A binder at this site on pig liver fatty acid-binding protein has to cover hydrophobic side chains and exposed backbone while also accommodating the hydroxyl groups and opposite charges that lie among them. Burying a nonpolar surface is usually favorable, but a polar group that loses its water needs a new partner. The binder here is an antibody Fv, examined as a ranked series of variants. Every structure and outcome comes from computer prediction, and none has been measured in an experiment.

Target sequence: MNFSGKYQVQSQENFEAFMKAVGLPDELIQKGKDIKGTSEIVQNGKHFKLTITTGSKVVQNEFTLGEECEMETLTGEKVKTVVQLEGDNKLVTTFKGIKSVTELNGDIITSTMTLGDIVFKRISKRI

Starting design: VH: QVQLVQSGAEVKKPGASVKVSCKAFGYTFTGYYMHWVRQAPGQGLEWVGWIFPGDGETNYAQKFQGRVTMTRDTSISTAYMELSRLRSDDTAVYYCARDHPLPNGLGIWGQGTMVTVSS VL: DIQMTQSPSSVSASVGDRVTIACRASESISKKLNWYQQRPGKAPQLLIYAATYLHSGVPSRFSGSGSGTDFTLTINSLQPEDFATYYCQQYYDDSWTFGGGTKLEIK

Here is the predicted structure of the unmutated complex.
Amino acid sequence: MNFSGKYQVQSQENFEAFMKAVGLPDELIQKGKDIKGTSEIVQNGKHFKLTITTGSKVVQNEFTLGEECEMETLTGEKVKTVVQLEGDNKLVTTFKGIKSVTELNGDIITSTMTLGDIVFKRISKRI
Amino acid sequence: QVQLVQSGAEVKKPGASVKVSCKAFGYTFTGYYMHWVRQAPGQGLEWVGWIFPGDGETNYAQKFQGRVTMTRDTSISTAYMELSRLRSDDTAVYYCARDHPLPNGLGIWGQGTMVTVSS
Amino acid sequence: DIQMTQSPSSVSASVGDRVTIACRASESISKKLNWYQQRPGKAPQLLIYAATYLHSGVPSRFSGSGSGTDFTLTINSLQPEDFATYYCQQYYDDSWTFGGGTKLEIK
Repeated sequence: MNFSGKYQVQSQENFEAFMKAVGLPDELIQKGKDIKGTSEIVQNGKHFKLTITTGSKVVQNEFTLGEECEMETLTGEKVKTVVQLEGDNKLVTTFKGIKSVTELNGDIITSTMTLGDIVFKRISKRI
Repeated sequence: QVQLVQSGAEVKKPGASVKVSCKAFGYTFTGYYMHWVRQAPGQGLEWVGWIFPGDGETNYAQKFQGRVTMTRDTSISTAYMELSRLRSDDTAVYYCARDHPLPNGLGIWGQGTMVTVSS
Repeated sequence: DIQMTQSPSSVSASVGDRVTIACRASESISKKLNWYQQRPGKAPQLLIYAATYLHSGVPSRFSGSGSGTDFTLTINSLQPEDFATYYCQQYYDDSWTFGGGTKLEIK
């Protein structure tokens, strides 16, 4: 399965509730709640480069499946995690009590992030 | 409403142990780190450590290594901190507090539990 | 452990005054610094996190600034409920530490 491509966010669910629960400041939540960003994934074997653009903010991360990496969050915080591939189409990682699942089906990426009982869902389409 | 409710005050002799409880309400207990912070009378705040109730992982301040044990019972959404081999300078109010993870901050605090250690 | 030094240890001020409280880290902690307010007989409450973000419900008269080793909490136009002890706290490393506190008293 190849995740490579550019993706446009189509919809989001529970953005405000999830971001408040993780600790994102209210001012950033209000600025970001209506922005439909883009992402670019470049996959080479087990190596991934991920570029997320939300308005004027760009966050770039790089990881190799199964190896500990350091990823940057929207607030510039850096977290250590390991990204695993489940099956042939799911990128799964856990950090600081948050579970993140990115599932590719055809041209659609479904991203979910779970903290406790709060589930944030983002659907993006390859462009 | 999110809240943390702690067990009542304790009076102990030197050399004994104390176990303080912290019951969580209004949120998914297993999803957030729980910290313990103490405050001796008239003194500042001192971090004791944390537990992640989801898997029971702990991290203790070096000062308390070997004397503190943090546990939880997920069936009743309750965290515990046990401090052994008590000394008079362990006399303090012990707080539990919930951390939000990105960025970190102790946004929800229990009411505190006074532990008095006296001979 | 990273030592956090607060100054002053106490300050007297009047309602309406502007007060500034300093916190210095023994090594760079980037912006990984929180401020807590503790009123007498009460549990601490989170006031500011990541050096500059106001916790939900905190009045805008509070502000935080700084990065690296030097941090400041500012209270504009003091109110009666602001007379309390204020603590800074770093979360940069795995062993969290608090400053010694600054007691803000009514003049």

Numbering runs sequentially along each chain rather than by an antibody scheme. Binder residues are marked heavy or light, and all others belong to the target.

In the starting model, CDR-H3 sits amid target V22, T73, T75, E77, F95 and K96. The other heavy loops reach target K96, G97 and the stretch from L115 to D117, while the light chain meets G23, P25, L28 and E77. Each trial makes one or more swaps in the best design so far and is compared with it.

## Trial 1: heavy G31A

With heavy G31A, the modelled complex seems far more loosely bound. The glycine, in CDR-H1, only grazes target G97, L115 and G116. Alanine adds a methyl group and restricts the backbone, but the variant cannot be placed reliably on the target, so its contacts offer no explanation. The starting design stays.

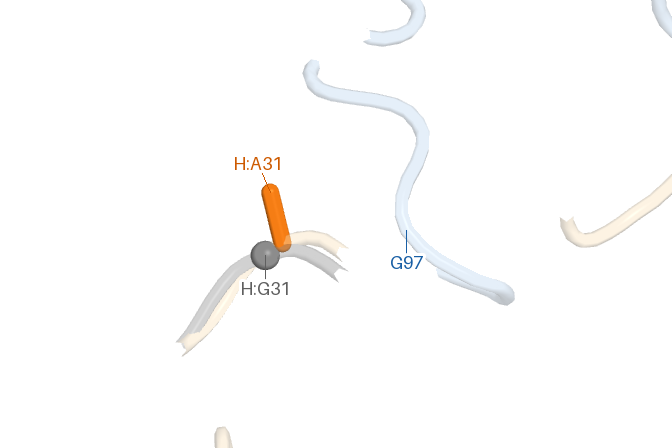
Heavy G31A near target G97, with the old binder laid onto the new pose, the old side chain in gray, the new one in orange and the target in blue. Each close-up shows one of several predicted models, with close polar atoms joined by dashes; the text counts only contacts that most of the models share.

## Trial 2: heavy H100L, N104T and G107P

The predicted affinity of the heavy H100L, N104T and G107P variant, set against the starting design, comes out far behind. All three positions are in CDR-H3. Beforehand, heavy H100 rests against target V22 and G23, heavy N104 hydrogen-bonds to target K96, and heavy G107 has no lasting contact. No dependable binding arrangement emerges afterward. Proline in place of glycine could distort the loop, but no swap can be blamed individually, and none is kept.

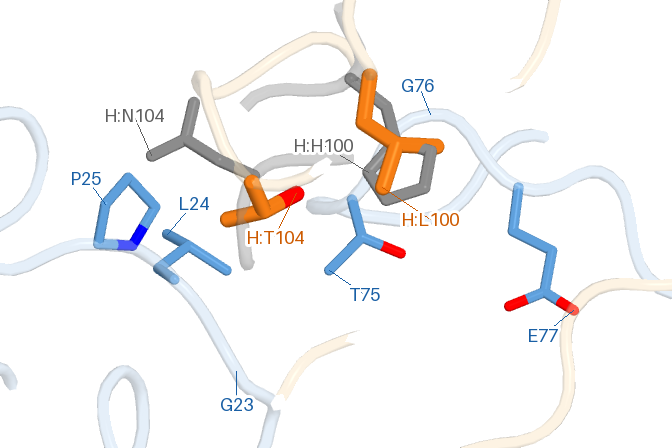
Heavy H100L and N104T with target G23, P25, T75 and E77, the old binder laid onto the new pose.

## Trial 3: heavy P103N and N104E, light Y91K

Once heavy P103N, heavy N104E and light Y91K are introduced, the predicted interaction weakens sharply. In the starting design, heavy P103 lies against target T75 and E77, heavy N104 bonds to K96, and light Y91 in CDR-L3 both touches E77 and hydrogen-bonds to it. The variant's position on the target is too uncertain to read new contacts. Removing two rings and adding two charges may be too disruptive here, and the set is dropped.

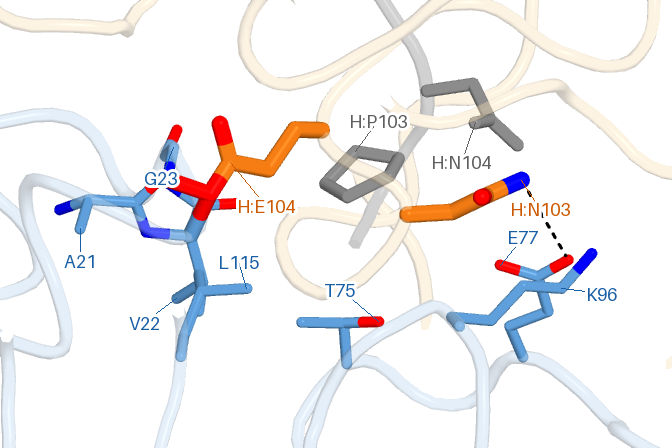
Heavy N104E and P103N with target V22, G23, T75, E77 and K96.

## Trial 4: heavy H100Q

Should heavy H100Q be made, recognition of the target is expected to continue about unaltered. Histidine lies against target V22 and G23, whereas glutamine, also polar but more flexible, only brushes them. Heavy P101 loses its backbone hydrogen bond to target K96, and heavy L102 loses contact with K96 and I98. In return, heavy P103 reaches target G23 and light Y53 reaches E27. These shifts may roughly cancel, and the starting design remains the best design so far.

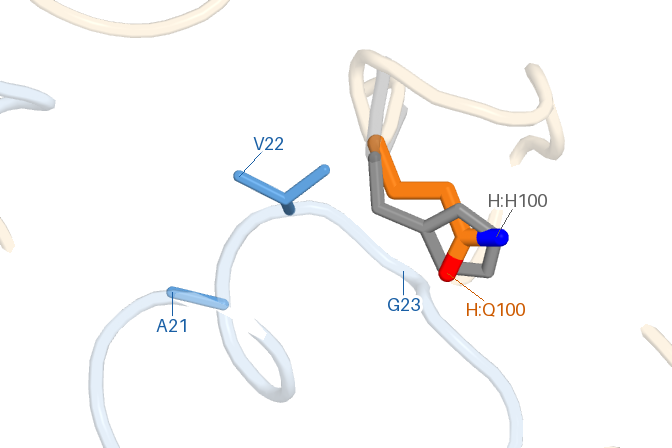
Heavy H100Q beside target A21, V22 and G23.

## Trial 5: heavy T28K and H100V, light S56R

For heavy T28K, heavy H100V and light S56R together, the computed consequence is that binding worsens greatly. Heavy T28 in CDR-H1 originally touches target G116 and hydrogen-bonds to the backbone of D117. Heavy H100 covers target V22 and G23, and light S56 in CDR-L2 skims K20 and D26. The swaps bring in two long cations and a branched hydrophobe, but without a trustworthy model of the complex the cause stays open. None is carried forward.

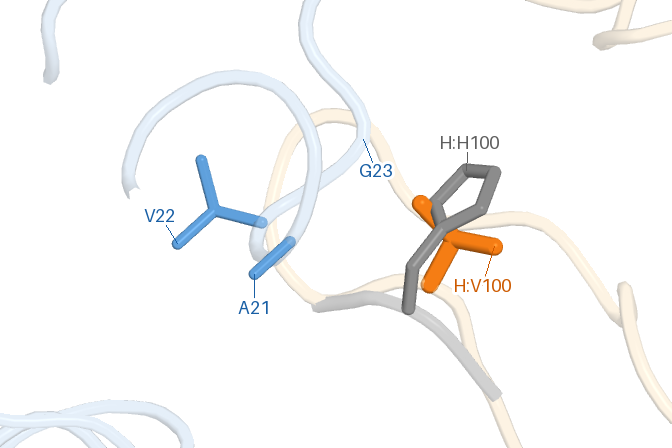
Heavy H100V beside target A21, V22 and G23.

## Trial 6: heavy G31A, G54E and H100Q

The combination of heavy G31A, G54E and H100Q appears highly beneficial to predicted binding. Heavy A31 grazes target G97, L115 and G116 as the glycine does, and now K96 too. Heavy position 54, in CDR-H2, has no persistent target contact before or after, and heavy Q100 sits more lightly on V22 and G23 than histidine. Heavy P101 loses its hold on target K96, and heavy L102 parts from I98.

These contacts do not explain the gain. Alone, heavy G31A fares far worse and heavy H100Q is neutral, so either heavy G54E or an interplay among the swaps presumably matters. All three are carried forward in the new best design so far.

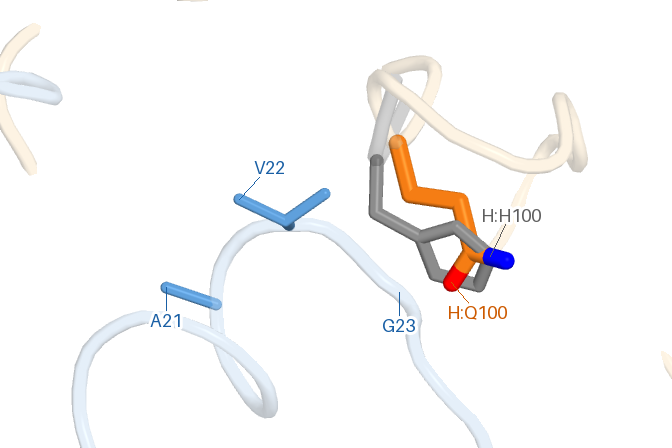
Heavy H100Q with target A21, V22 and G23.

## Trial 7: heavy N104S

With heavy N104S, the modelled complex seems more tightly bound. Serine keeps the hydrogen bond that asparagine makes to target K96, using a shorter side chain. Elsewhere, light Y49 settles against target P25 and light Y91 against E77. A plausible reading is that a compact hydroxyl satisfies the lysine while letting the light chain sit closer. The swap is kept.

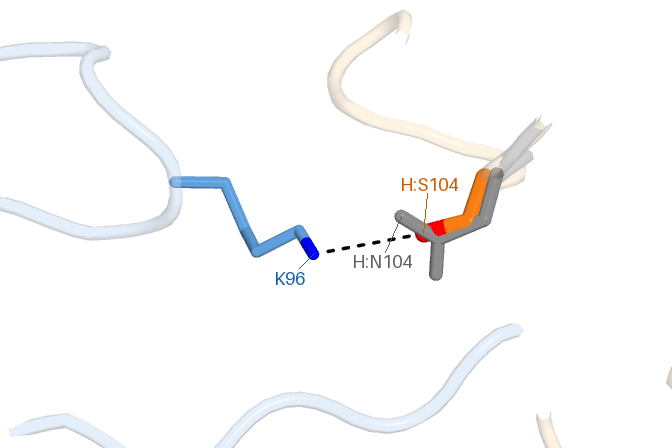
Heavy N104S next to target K96.

## Trial 8: heavy D99E

The computed affinity of the heavy D99E variant comes out about even with the best design so far. Both acids form a salt bridge from CDR-H3 to target K96. With the longer glutamate, heavy P101 trades contact with target L115 for K96 and I98, and light Y53 picks up L28. The charge pairing seems to tolerate an extra methylene without profiting from it, and the aspartate stays.

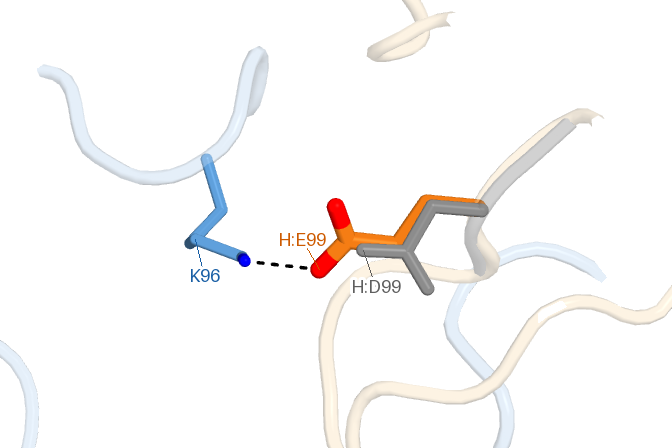
Heavy D99E next to target K96.

## Trial 9: heavy A31G

Once heavy A31G is introduced, the modelled interaction weakens greatly. The restored glycine still grazes target G97, L115 and G116, but no longer K96. Heavy L102 loses target V79, and light Y91 no longer lies against E77, although heavy Q100 and P103 gain contact with G23 and light K32 presses closer to E77.

Alanine is thus strongly favored in this background and strongly disfavored in the starting one. Its faint contacts explain neither result, and its value seems to depend on the surrounding sequence. Heavy A31 is retained.

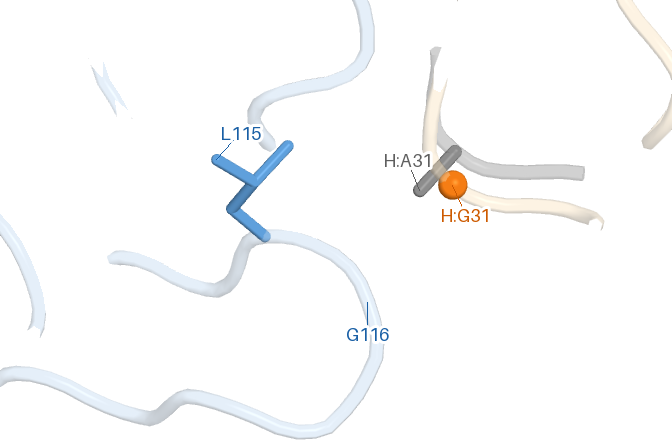
Heavy A31G near target L115 and G116.

## Trial 10: heavy Y33R

Should heavy Y33R be made, predicted recognition of the target will probably deteriorate. The CDR-H1 tyrosine lies against target K96. Arginine keeps that contact but brings a positive charge close to the lysine's own, so repulsion is a reasonable suspect. Heavy L102 also loses target V79 and K96, while heavy Q100 gains G23 and heavy P101 regains its contact and backbone hydrogen bond with K96. The tyrosine stays.

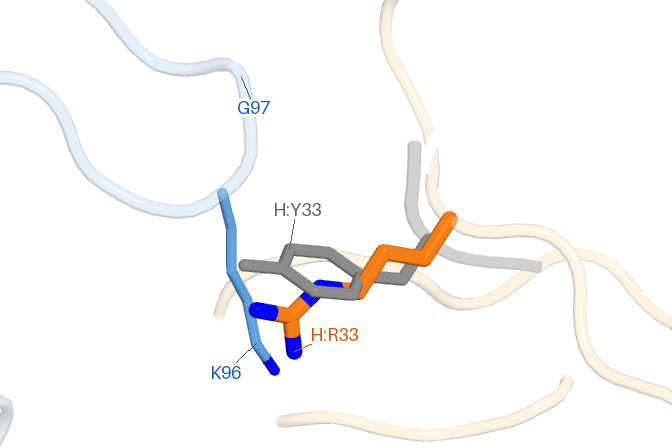
Heavy Y33R with target K96 and G97.

## Trial 11: heavy Q100L and P103S, light K32Y

When heavy Q100L, heavy P103S and light K32Y are made together, computed binding worsens by a wide margin. Heavy L100 sits more firmly on target G23 than glutamine does, but heavy S103 gives up the proline's fit against T75 and E77 and only skims V22, G23 and E77. In CDR-L1, light Y32 replaces a salt bridge to target E77 with uncharged contact and a hydrogen bond to the K78 backbone. Heavy L102 gains target V22 but loses V79, F95 and K96. A looser CDR-H3 or the missing charge pair could contribute, though the effects cannot be separated. The set is dropped.

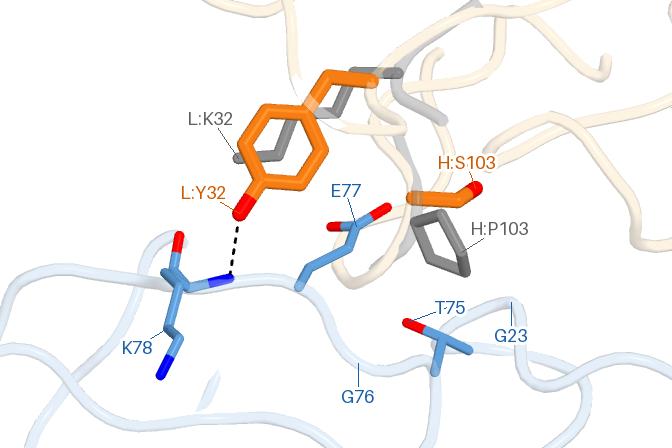
Heavy P103S and light K32Y with target G23, T75, E77 and K78.

## Trial 12: heavy L102H

Heavy L102H appears beneficial to binding in the prediction. Leucine sits among target T73, V79, F95 and K96, with its backbone hydrogen-bonded to that of V22. Histidine preserves the backbone bond and the contacts with T73 and F95, exchanges V79 and K96 for E77, and adds hydrogen bonds to T73 and T75. Nearby, heavy Q100 gains target G23, heavy P101 gains I98 and light K32 leans on E77, which heavy P103 releases.

The likely advantage is that a flat, polar ring can fill this partly hydrophobic spot while partnering its threonines, which a leucine side chain cannot do. This variant becomes the best design so far.

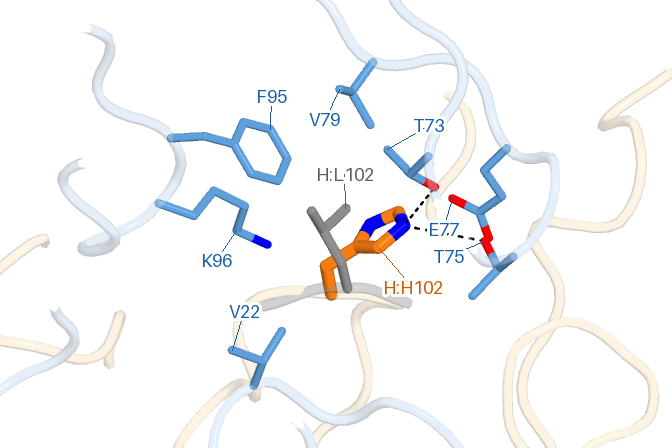
Heavy L102H among target V22, T73, T75, E77 and F95.

## Trial 13: heavy T28H and H102I, light A50D

With heavy T28H, heavy H102I and light A50D, the predicted complex seems much more loosely bound. Heavy H28 keeps the threonine's contact with target G116 and also touches and hydrogen-bonds to D117. Heavy I102 retains the backbone bond to target V22 but loses the hydrogen bonds to T73 and T75. In CDR-L2, light D50 puts a negative charge close to target E77, which alanine merely brushes. The salt bridge from heavy D99 to target K96 also disappears. Lost polar pairing and charge repulsion are both plausible causes, and none of the swaps is kept.

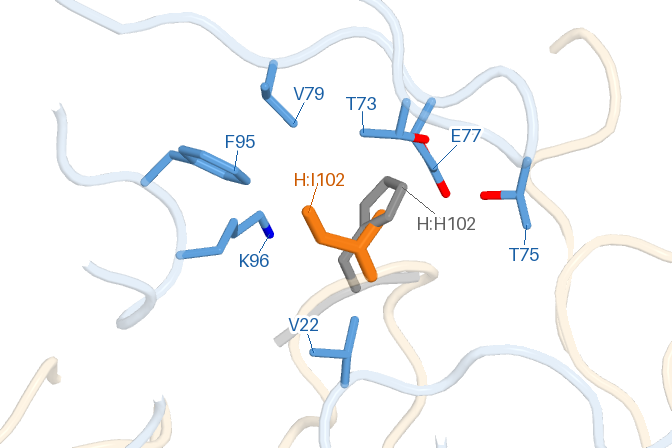
Heavy H102I among target V22, T73, T75, E77, F95 and K96.

## Trial 14: heavy H102L and P103S, light K32Y

The modelled affinity of the variant with heavy H102L, heavy P103S and light K32Y comes out far behind the best design so far. Heavy L102 touches target V22 and T73 but lacks the histidine's hydrogen bonds to the threonines and its contact with E77 and F95. Heavy S103 hydrogen-bonds to target T75 and E77, where proline simply rests on T75. Light Y32 reproduces the lysine's contacts with target E77 and K78, without its charge. The new hydrogen bonds evidently do not offset the combined changes, and the set is dropped.

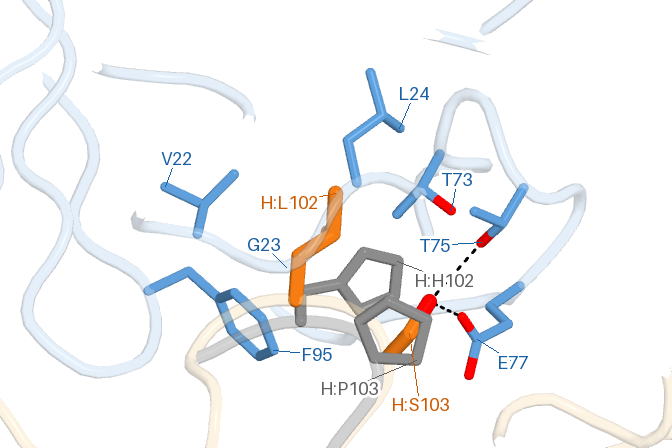
Heavy H102L and P103S with target V22, T73, T75, E77 and F95.

## Trial 15: heavy Q100L

Once heavy Q100L is introduced alone, the predicted interaction weakens. Both side chains lie against target G23. Light K32 loses its hydrogen bond to the target K78 backbone, while heavy P101 gains a backbone bond to K96 and light Y53 reaches L28. These contacts give no clear cause, though the exposed backbone around G23 may suit a polar neighbor, which would also fit the similar showing of histidine and glutamine. The glutamine stays.

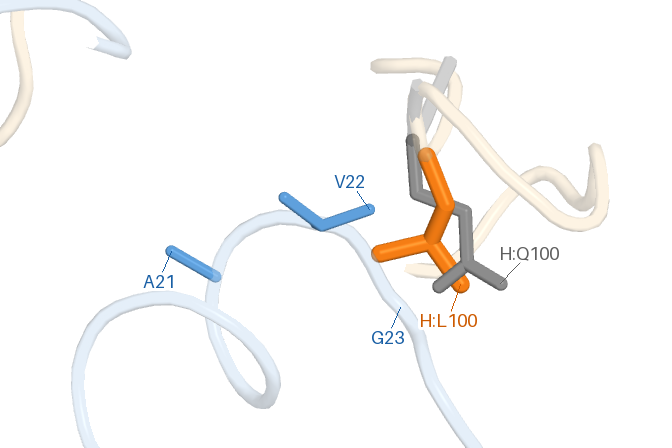
Heavy Q100L beside target A21, V22 and G23.

## The resulting design

The best design overall comes from trial 12. It carries heavy G31A, G54E, H100Q, L102H and N104S, with the light chain unchanged. It is predicted to bind far better than the start, and its interface is modelled with confidence.

Final sequence: VH: QVQLVQSGAEVKKPGASVKVSCKAFGYTFTAYYMHWVRQAPGQGLEWVGWIFPEDGETNYAQKFQGRVTMTRDTSISTAYMELSRLRSDDTAVYYCARDQPHPSGLGIWGQGTMVTVSS VL: DIQMTQSPSSVSASVGDRVTIACRASESISKKLNWYQQRPGKAPQLLIYAATYLHSGVPSRFSGSGSGTDFTLTINSLQPEDFATYYCQQYYDDSWTFGGGTKLEIK

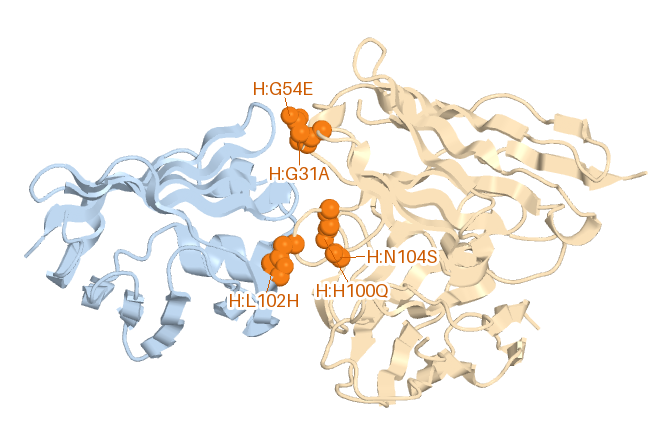
The whole final complex, with the target in pale blue, the binder in pale orange and the side chains that differ from the start as orange spheres.

## What this target wants from a binder

The predictions favor an interface centered on CDR-H3. At heavy 102 they prefer histidine to leucine, apparently because it pairs with target T73 and T75 while still touching F95. Target K96 is best served by a small hydroxyl at heavy 104, either acid at heavy 99 and probably an uncharged ring at heavy 33. Heavy 100 favors a polar side chain beside target G23. Alanine is preferred at heavy 31, but only in a background that already holds other swaps, including heavy G54E, whose own role is unresolved.

Around this core, heavy P101 covers target V22, I98 and L115, heavy P103 meets T75, and heavy T28, Y32 and F52 touch G116, L115 and G97 respectively. Light K32 and Y91 attend to target E77, and light Y49 and Y53 lie over P25. None of these is swapped alone, so the case for them rests mainly on modelled contacts.

The predictions argue against leucine at heavy 100 and, more tentatively, against a positive charge beside target K96, a negative one beside target E77, or replacing heavy P103. The last two are seen only alongside other swaps. Overall they favor side chains that keep the nonpolar surface covered while giving its polar groups a partner.